A tryptophan in a loop rich in serine and glutamate marks this site on bacterial dihydrofolate reductase, the target of a 124-residue nanobody. All effects on binding described here, like the structures behind them, are computed rather than measured.

Target sequence: MRKLKLQMGVSVDGFVSRPESESWISEWDEQLWRFTADLIETSDTILLGRGMTPEFMTYWEEAANKPEDQEFRIAKLLVDMPKIVFSQTINEVAGLNSRVENGPLVEAVTQLKQQPGKDLIVYGGIGFVSSLIENGLIDEFHFFVHPFAFGGGGRIFKSLVPLKHEASTAYECGIVVNSYILDNNQT

Starting nanobody: QVQLVESGGGLVQAGGSLRLSCAASERTFGIATMGWFRQAPGKEREFVAAIRLLDRKTDYADSVKGRFTISRDNNKNTISLQMNSLKPEDTAVYYCAAARYFLRNYPPSKFHHWGQGTQVTVSS

In silico complex, binder last:
Amino acid sequence: MRKLKLQMGVSVDGFVSRPESESWISEWDEQLWRFTADLIETSDTILLGRGMTPEFMTYWEEAANKPEDQEFRIAKLLVDMPKIVFSQTINEVAGLNSRVENGPLVEAVTQLKQQPGKDLIVYGGIGFVSSLIENGLIDEFHFFVHPFAFGGGGRIFKSLVPLKHEASTAYECGIVVNSYILDNNQT
Amino acid sequence: QVQLVESGGGLVQAGGSLRLSCAASERTFGIATMGWFRQAPGKEREFVAAIRLLDRKTDYADSVKGRFTISRDNNKNTISLQMNSLKPEDTAVYYCAAARYFLRNYPPSKFHHWGQGTQVTVSS
Repeated sequence: MRKLKLQMGVSVDGFVSRPESESWISEWDEQLWRFTADLIETSDTILLGRGMTPEFMTYWEEAANKPEDQEFRIAKLLVDMPKIVFSQTINEVAGLNSRVENGPLVEAVTQLKQQPGKDLIVYGGIGFVSSLIENGLIDEFHFFVHPFAFGGGGRIFKSLVPLKHEASTAYECGIVVNSYILDNNQT
Repeated sequence: QVQLVESGGGLVQAGGSLRLSCAASERTFGIATMGWFRQAPGKEREFVAAIRLLDRKTDYADSVKGRFTISRDNNKNTISLQMNSLKPEDTAVYYCAAARYFLRNYPPSKFHHWGQGTQVTVSS
């Protein structure tokens, strides 16, 4: 079955967003960009929540037009990859290679995992990712830990979720990537 | 889209002071670094000063250290450049710029948004 992978930036103290609008994103080193490209290339479909979608599409479509930017390779991968936007409130979305999924979350994601292909990857938003976690739908977690403690903000976990550690890699830019898999009990 | 509007340029005598301001649109979403560049006639655009919006960490070109101060105003959408002890060599069009990342160095190619520029003229 296809795996659903999460890639998400977090603070040292476990928040995935701040209440303030300023960006907290550091310039990445080349090895982190390579890791990110390799992770994206394990997948052939992006899952997105409705709320994040306009900013995601605008950001990456603009970045894909700037071949001199460090983000260009990643931007091309994200723009070219099919995207499924989950929403019960809209029927269409602006953005390249995208469609809206209106069906029940668990059924829709389970059907995607049963199809042939590469894995699935999700980036956000917080509410969508929280719903995926609560339903046990995320198989792999890749947390990009930024060198800031926020003291408050958004969280994606609402309850105990057992995880199995797979890898930790510290990058020269100050980000640590911690990777886990969902630790389901056996039958 | 982020829009940047500079103000505060003008004519000043050598040794004088000016304060430039740059207002960002209410959409500063996704901006991490703002700064100032300048371009004199017949020369390339050069870095002057930068500030990280989150923690207000600053950086300066060697040619302006100790004379220029970049700051972020309390309204959060405006940065300022206080220019003291001005010299004729500081004569240029000054541009406000914004980048989506915390930067380690400041080539113009790393800045995603640019203002229209404001003229500063320092007379001898």

Numbering runs sequentially along each chain, without an antibody scheme. Each candidate adds mutations to the incumbent, the best nanobody so far. Target residues are identified as such, and all others belong to the nanobody.

Does Leu53Tyr with Tyr101Phe help or harm binding?

It harms predicted binding, so the starting design stays. There, Leu53 in CDR2 touches target Glu22, while Tyr101 in CDR3 lies along target Ile25, Ser26 and Glu27 and hydrogen-bonds to target Glu71. Phenylalanine lacks the hydroxyl for that bond, a plausible cost, although the candidate cannot be placed reliably enough to tell.

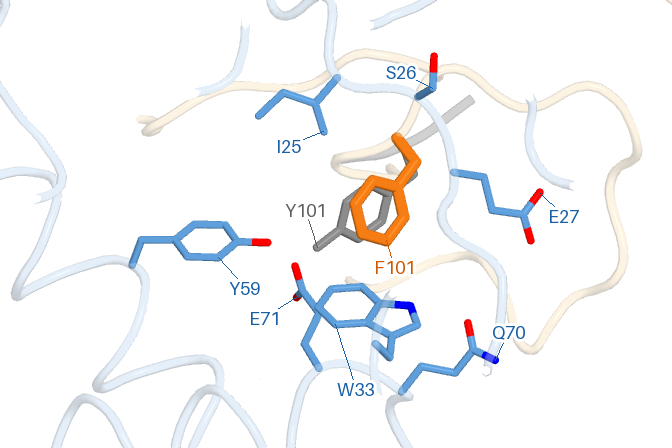
Tyr101Phe, with the old side chain gray, the new one orange, and target residues including Ile25 and Glu71 blue. Each close-up shows one of several predicted models, with close polar atoms joined by dashes; the text follows the consensus of the predictions, so the two can differ.

How would binding shift if the nanobody took on Thr28Tyr and Tyr101Asp?

It would likely weaken greatly. Thr28 in CDR1 only grazes target Ser21, so suspicion falls on Asp101, which would bring a short, negative side chain near target Glu27 and Glu71. Repulsion remains an inference, since no dependable complex emerges.

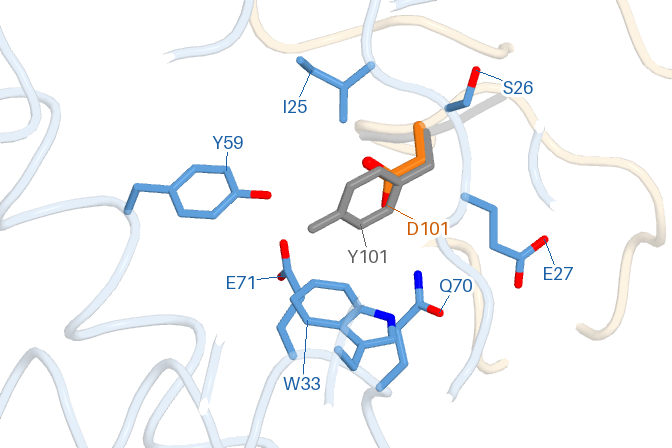
Tyr101Asp, overlaid on the incumbent's pose, near target Glu27 and Glu71.

In which direction do Ile31Thr, Ala32Tyr and Tyr101Met move affinity?

Downward; predicted affinity drops sharply, and the binding arrangement becomes uncertain. In the incumbent, Ile31 bonds backbone to backbone with target Ser23, and Ala32 rests against that serine. Tyrosine might crowd this spot, while methionine cannot replace the hydrogen bond to target Glu71.

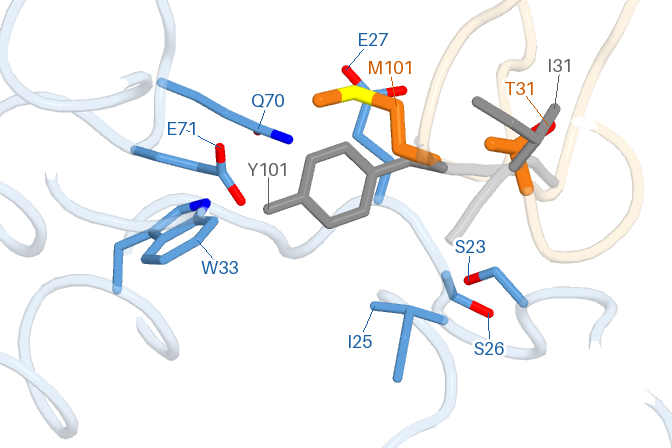
Tyr101Met and Ile31Thr, overlaid on the incumbent's pose, with target Ser23, Ile25 and Glu71.

What do Phe29Arg and Ala32Ser do to recognition of the target?

Predicted recognition suffers. Phe29 originally leans on target Glu55, and Ala32 on target Ser23. Arginine beside glutamate sounds attractive, but there is no trustworthy structure to show a salt bridge. Making both nonpolar side chains polar may sacrifice useful packing.

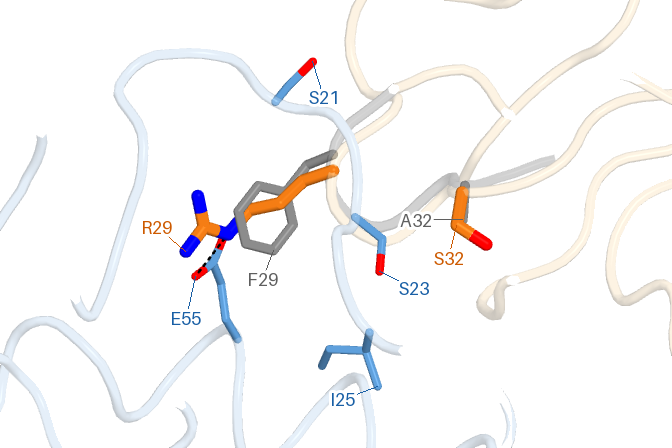
Phe29Arg and Ala32Ser beside target Ser23 and Glu55.

Does the candidate carrying Phe102Ile and Ser109Asn outperform the incumbent?

Yes, it is predicted to, and it becomes the incumbent. Ile102 gives up phenylalanine's contact with target Ser26 but still meets target Trp24 and Phe148 and keeps the backbone hydrogen bonds to target Ile25 and Glu27. Position 109 has no steady contact before or after. A compact, branched side chain may suit this aromatic patch better, though neither mutation is tested alone.

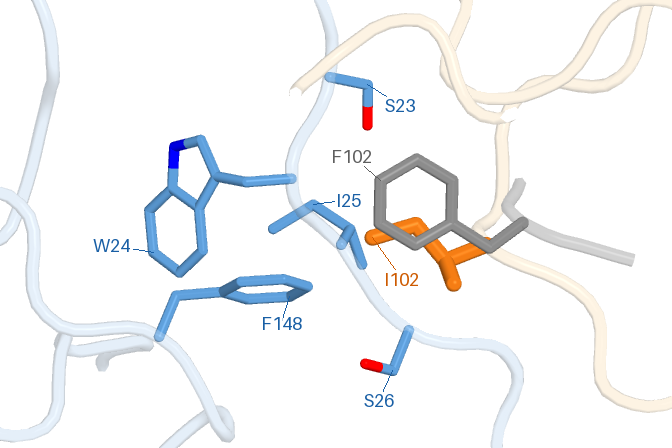
Phe102Ile with target Trp24, Ile25, Ser26 and Phe148.

Will the target be bound less tightly after Leu53Ala, Tyr101Phe and Ile102Val?

Yes, far less tightly in the prediction, with no reliable placement. Each mutation trims something: Leu53's reach toward target Glu22, Tyr101's hydroxyl at target Glu71, and part of Ile102's surface against target Trp24 and Phe148. These losses may add up.

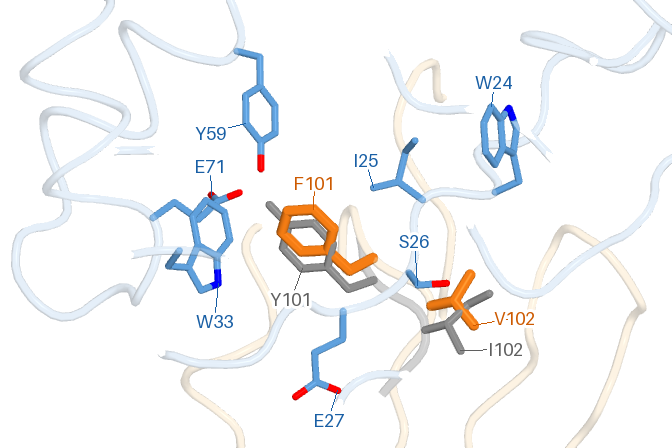
Tyr101Phe and Ile102Val near target Trp24, Ile25 and Glu71.

Do Leu53Arg, Arg100Met and Lys110Tyr help or harm?

They harm predicted binding severely. In the incumbent, Arg100 forms a salt bridge with target Glu71, Lys110 forms one with target Glu27, and Leu53 touches target Glu22. The new contacts are unresolved, but stripping both charges from CDR3 probably suits this acidic surface poorly, and Arg53 does not rescue the combination.

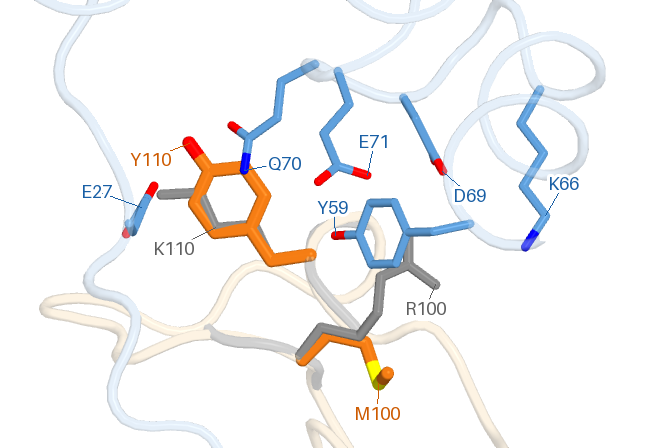
Arg100Met and Lys110Tyr, overlaid on the incumbent's pose, with target Glu27, Tyr59 and Glu71.

How would binding respond to Tyr101Asp and Arg104His?

It would likely weaken a great deal. Arg104 touches target Cys173 in the incumbent, and whether histidine could do so is unknown without a credible complex. Aspartate at 101 now features in two large losses with different partners, strengthening the suspicion that an acid is unwelcome beside target Glu71.

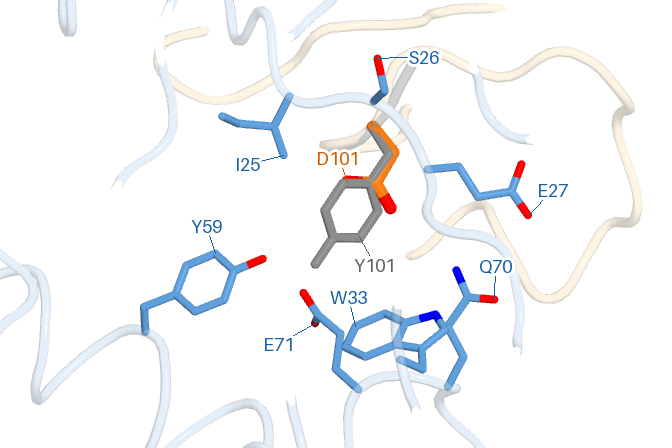
Tyr101Asp, superimposed on the incumbent's pose, among target Ile25, Glu27 and Glu71.

Which way does affinity go with Leu54Tyr and Tyr101Leu?

Downward; computed affinity falls steeply, leaving the pose in doubt. Leu54 sits against target Arg18 and Phe148, where tyrosine may be too bulky. Leucine at 101, like phenylalanine and methionine earlier, offers target Glu71 no side-chain hydrogen bond.

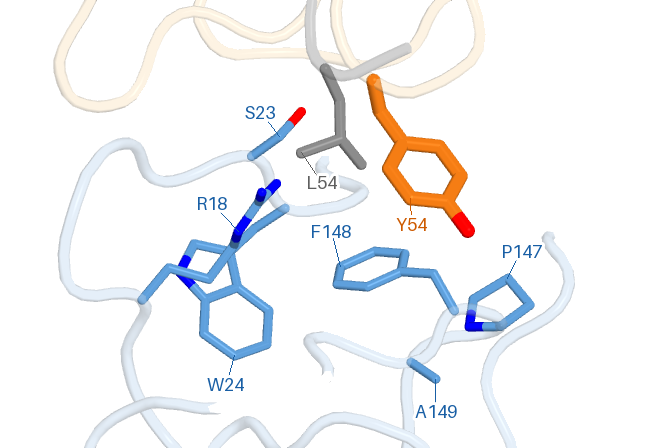
Leu54Tyr near target Arg18, Trp24 and Phe148.

How well does the nanobody recognise its target after Ala32Val, Leu54Val and Ile102Val?

Recognition is predicted to suffer badly, and no convincing pose is found. Valine adds bulk where Ala32 meets target Ser23 and shortens both Leu54 and Ile102, which share target Phe148. All three positions stay hydrophobic, suggesting that size and shape matter too.

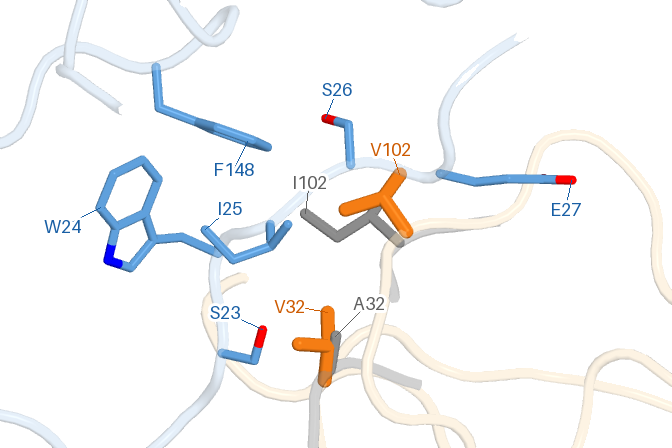
Ile102Val and Ala32Val, overlaid on the incumbent's pose, with target Ser23, Trp24 and Phe148.

Does the candidate with Gly30Tyr, Arg52Phe and His112Tyr outperform the incumbent?

No, it is predicted to underperform. Tyr30 trades glycine's backbone bond with target Ser21 for contact with target Tyr59 and a hydrogen bond to target Glu62. Whereas His112 only brushes target Asp69, Tyr112 touches target Ala63 and hydrogen-bonds with target Lys66, Asp69 and Glu71. Phe52 loses arginine's contact with target Phe148. The losses may outweigh the gains, but contacts alone do not explain the result.

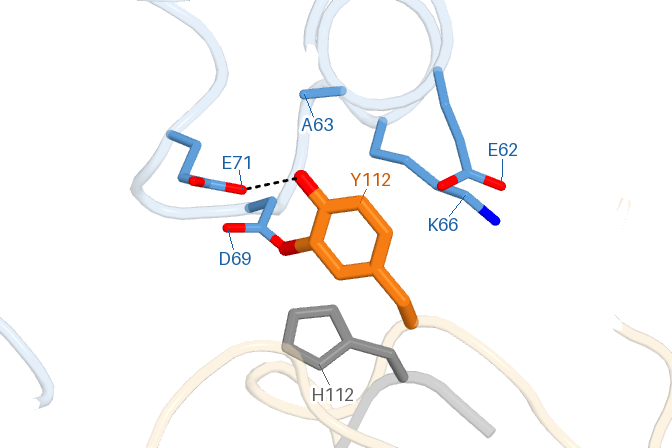
His112Tyr among target Ala63, Lys66, Asp69 and Glu71.

Will the target be held less tightly with Tyr101Asn and Leu103Tyr?

Yes, the expected hold is much weaker, and the geometry is unsettled. Asparagine can donate a hydrogen bond but is probably too short to reach target Glu71 as tyrosine does. Enlarging Leu103, which lies against target Glu27, may also contribute.

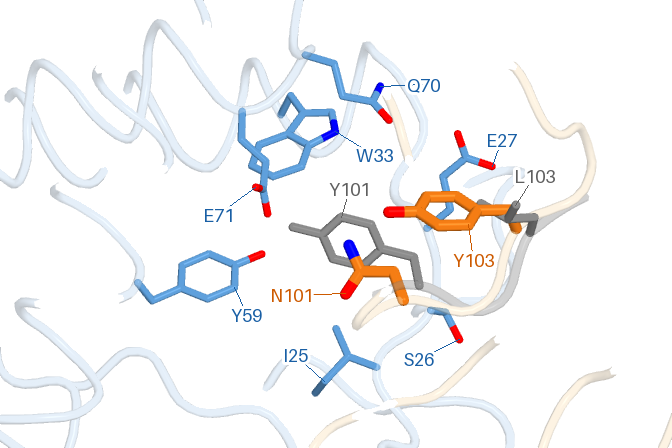
Tyr101Asn and Leu103Tyr near target Ser26, Glu27 and Glu71.

Is binding helped or harmed by Thr28Arg, Ile102Phe and Lys110Arg?

It is heavily harmed in the prediction, with no secure pose. Thr28 only skims target Ser21 and Glu22, Phe102 restores the starting residue beside target Trp24, and Arg110 keeps the charge that pairs with target Glu27. Reversing Phe102Ile may cost something, but these contacts do not account for so large a drop.

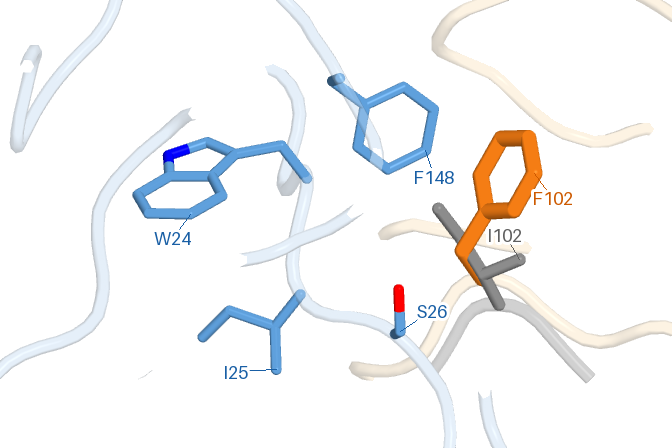
Ile102Phe beside target Trp24 and Phe148.

How would binding shift with Arg100His, Tyr101Lys and His112Arg?

It would probably strengthen, and this candidate becomes the incumbent. His100 keeps the backbone bond to target Ser23 and the contact with target Tyr59, losing the salt bridge to target Glu71 but also the like charge near target Lys66. Lys101 still follows target Ile25 through Glu27 and replaces the hydrogen bond to target Glu71 with a salt bridge.

Arg112 reaches much further than histidine, forming salt bridges with target Asp69 and Glu71, touching target Tyr59 and Ala63, and making backbone-mediated hydrogen bonds with target Tyr59 and Lys66. Elsewhere, Arg104 gains contact with target Glu27, and Lys110 with target Gln70. Better placement of positive charge plausibly explains the gain, though the mutations share the credit.

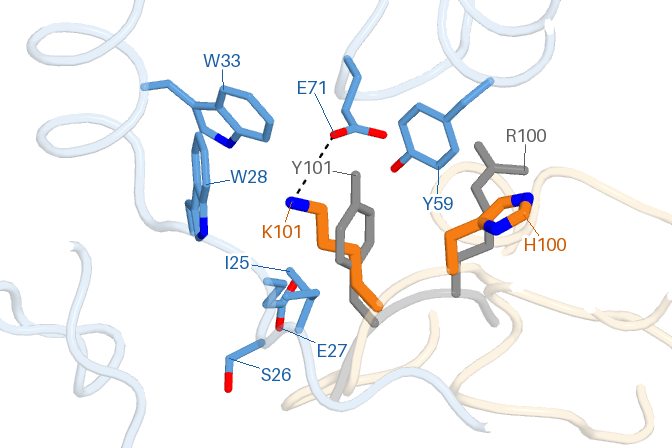
Tyr101Lys and Arg100His with target Glu27, Tyr59 and Glu71.

In which direction do Ile31Leu and Leu54Ile shift affinity?

Upward; predicted affinity rises, and both mutations pass into the incumbent. Leu31 preserves the backbone bond with target Ser23. Ile54 stays against target Phe148 while exchanging target Arg18 for target Glu22. A better fit is possible, but these small differences offer no clear explanation.

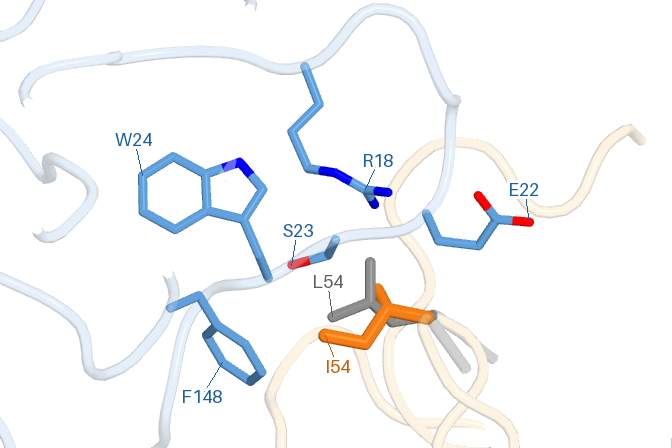
Leu54Ile near target Arg18, Glu22 and Phe148.

What effect do Leu53Thr, Ile54Gly and Arg112Phe have on recognition?

Modelled recognition suffers greatly, and the nanobody cannot be positioned with confidence. Threonine shortens a side chain touching target Glu22, glycine removes one touching target Glu22 and Phe148, and phenylalanine cannot form Arg112's salt bridges to target Asp69 and Glu71. Packing and charge pairing probably both deteriorate.

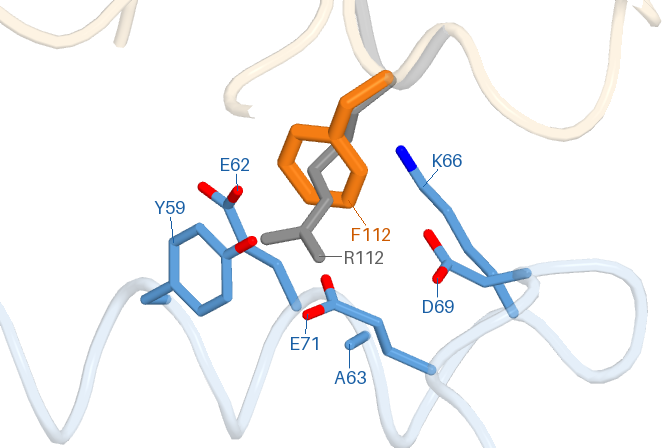
Arg112Phe, overlaid on the incumbent's pose, with target Tyr59, Asp69 and Glu71.

Does the candidate bearing Arg52Leu and Asn109Thr outperform the incumbent?

No, its predicted binding is far poorer and its contacts are uncertain. In the incumbent, Arg52 rests on target Phe148, and Asn109 now hydrogen-bonds to the backbone of target Glu68. The shorter replacements may fail to reach these partners.

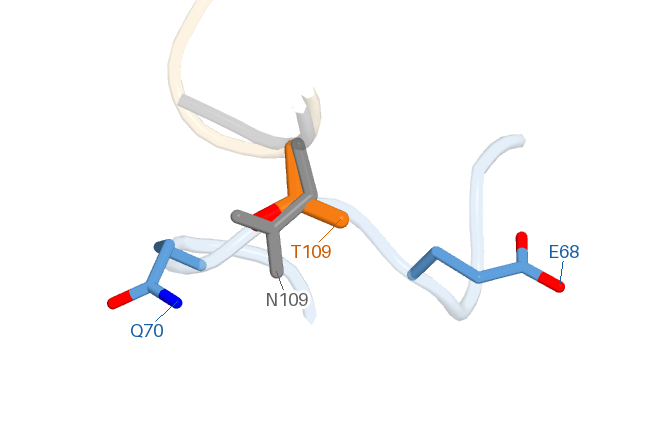
Asn109Thr, overlaid on the incumbent's pose, near target Glu68 and Gln70.

Will the target be bound less tightly after Lys101Arg and Asn109Gln?

No, about equally tightly by prediction, so the incumbent stays. Arg101 keeps lysine's contacts, including the salt bridge to target Glu71, and adds target Trp28, target Trp33 and a hydrogen bond to the backbone of target Ser26. Gln109 loses the bond to target Glu68 and scarcely reaches it. Gain and loss may cancel, or both may be minor.

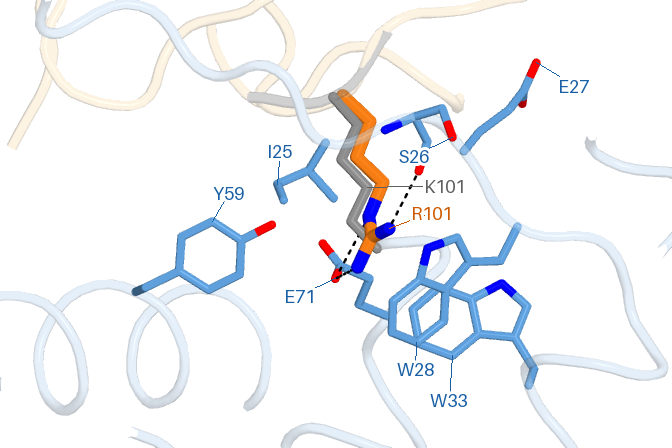
Lys101Arg with target Ser26, Trp28, Trp33 and Glu71.

The best design overall carries Ile31Leu, Leu54Ile, Arg100His, Tyr101Lys, Phe102Ile, Ser109Asn and His112Arg. It is predicted to bind far better than the starting nanobody, with moderate confidence in the modelled interface.

Final nanobody: QVQLVESGGGLVQAGGSLRLSCAASERTFGLATMGWFRQAPGKEREFVAAIRLIDRKTDYADSVKGRFTISRDNNKNTISLQMNSLKPEDTAVYYCAAAHKILRNYPPNKFRHWGQGTQVTVSS

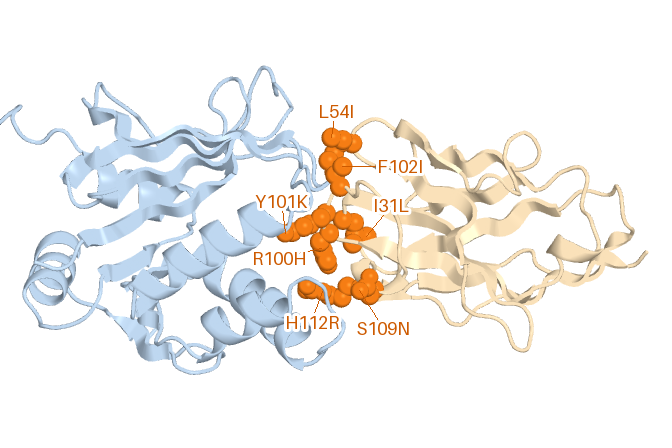
The whole final complex, with the target pale blue, the nanobody pale orange, and side chains that differ from the start as orange spheres.

Against this target, the predictions favor long, positive CDR3 side chains facing the acids: lysine or arginine at 101 for target Glu71, Lys110 for target Glu27, and Arg112 for target Asp69 and Glu71. Framework Arg72, never varied, pairs with target Glu22. Placement seems to matter, since the best design has histidine at 100, where arginine sits close to target Lys66.

They also favor backbone bonds from positions 31, 100 and 102 to the target loop spanning Ser23 to Glu27, with Asn109 reaching the backbone of target Glu68. Close packing supports these bonds: Ile102 meets target Trp24 and Phe148, Arg52 and Ile54 share that phenylalanine, Leu53 touches target Glu22, and small Ala32 fits beside target Ser23.

Because the mutations come in groups, the cautions are inferences. The predictions disfavor acidic, short or purely nonpolar residues at 101, larger residues at 32, replacing Arg52, shrinking the side chains at 53, 54 or 102, and removing the positive charge at 110 or 112.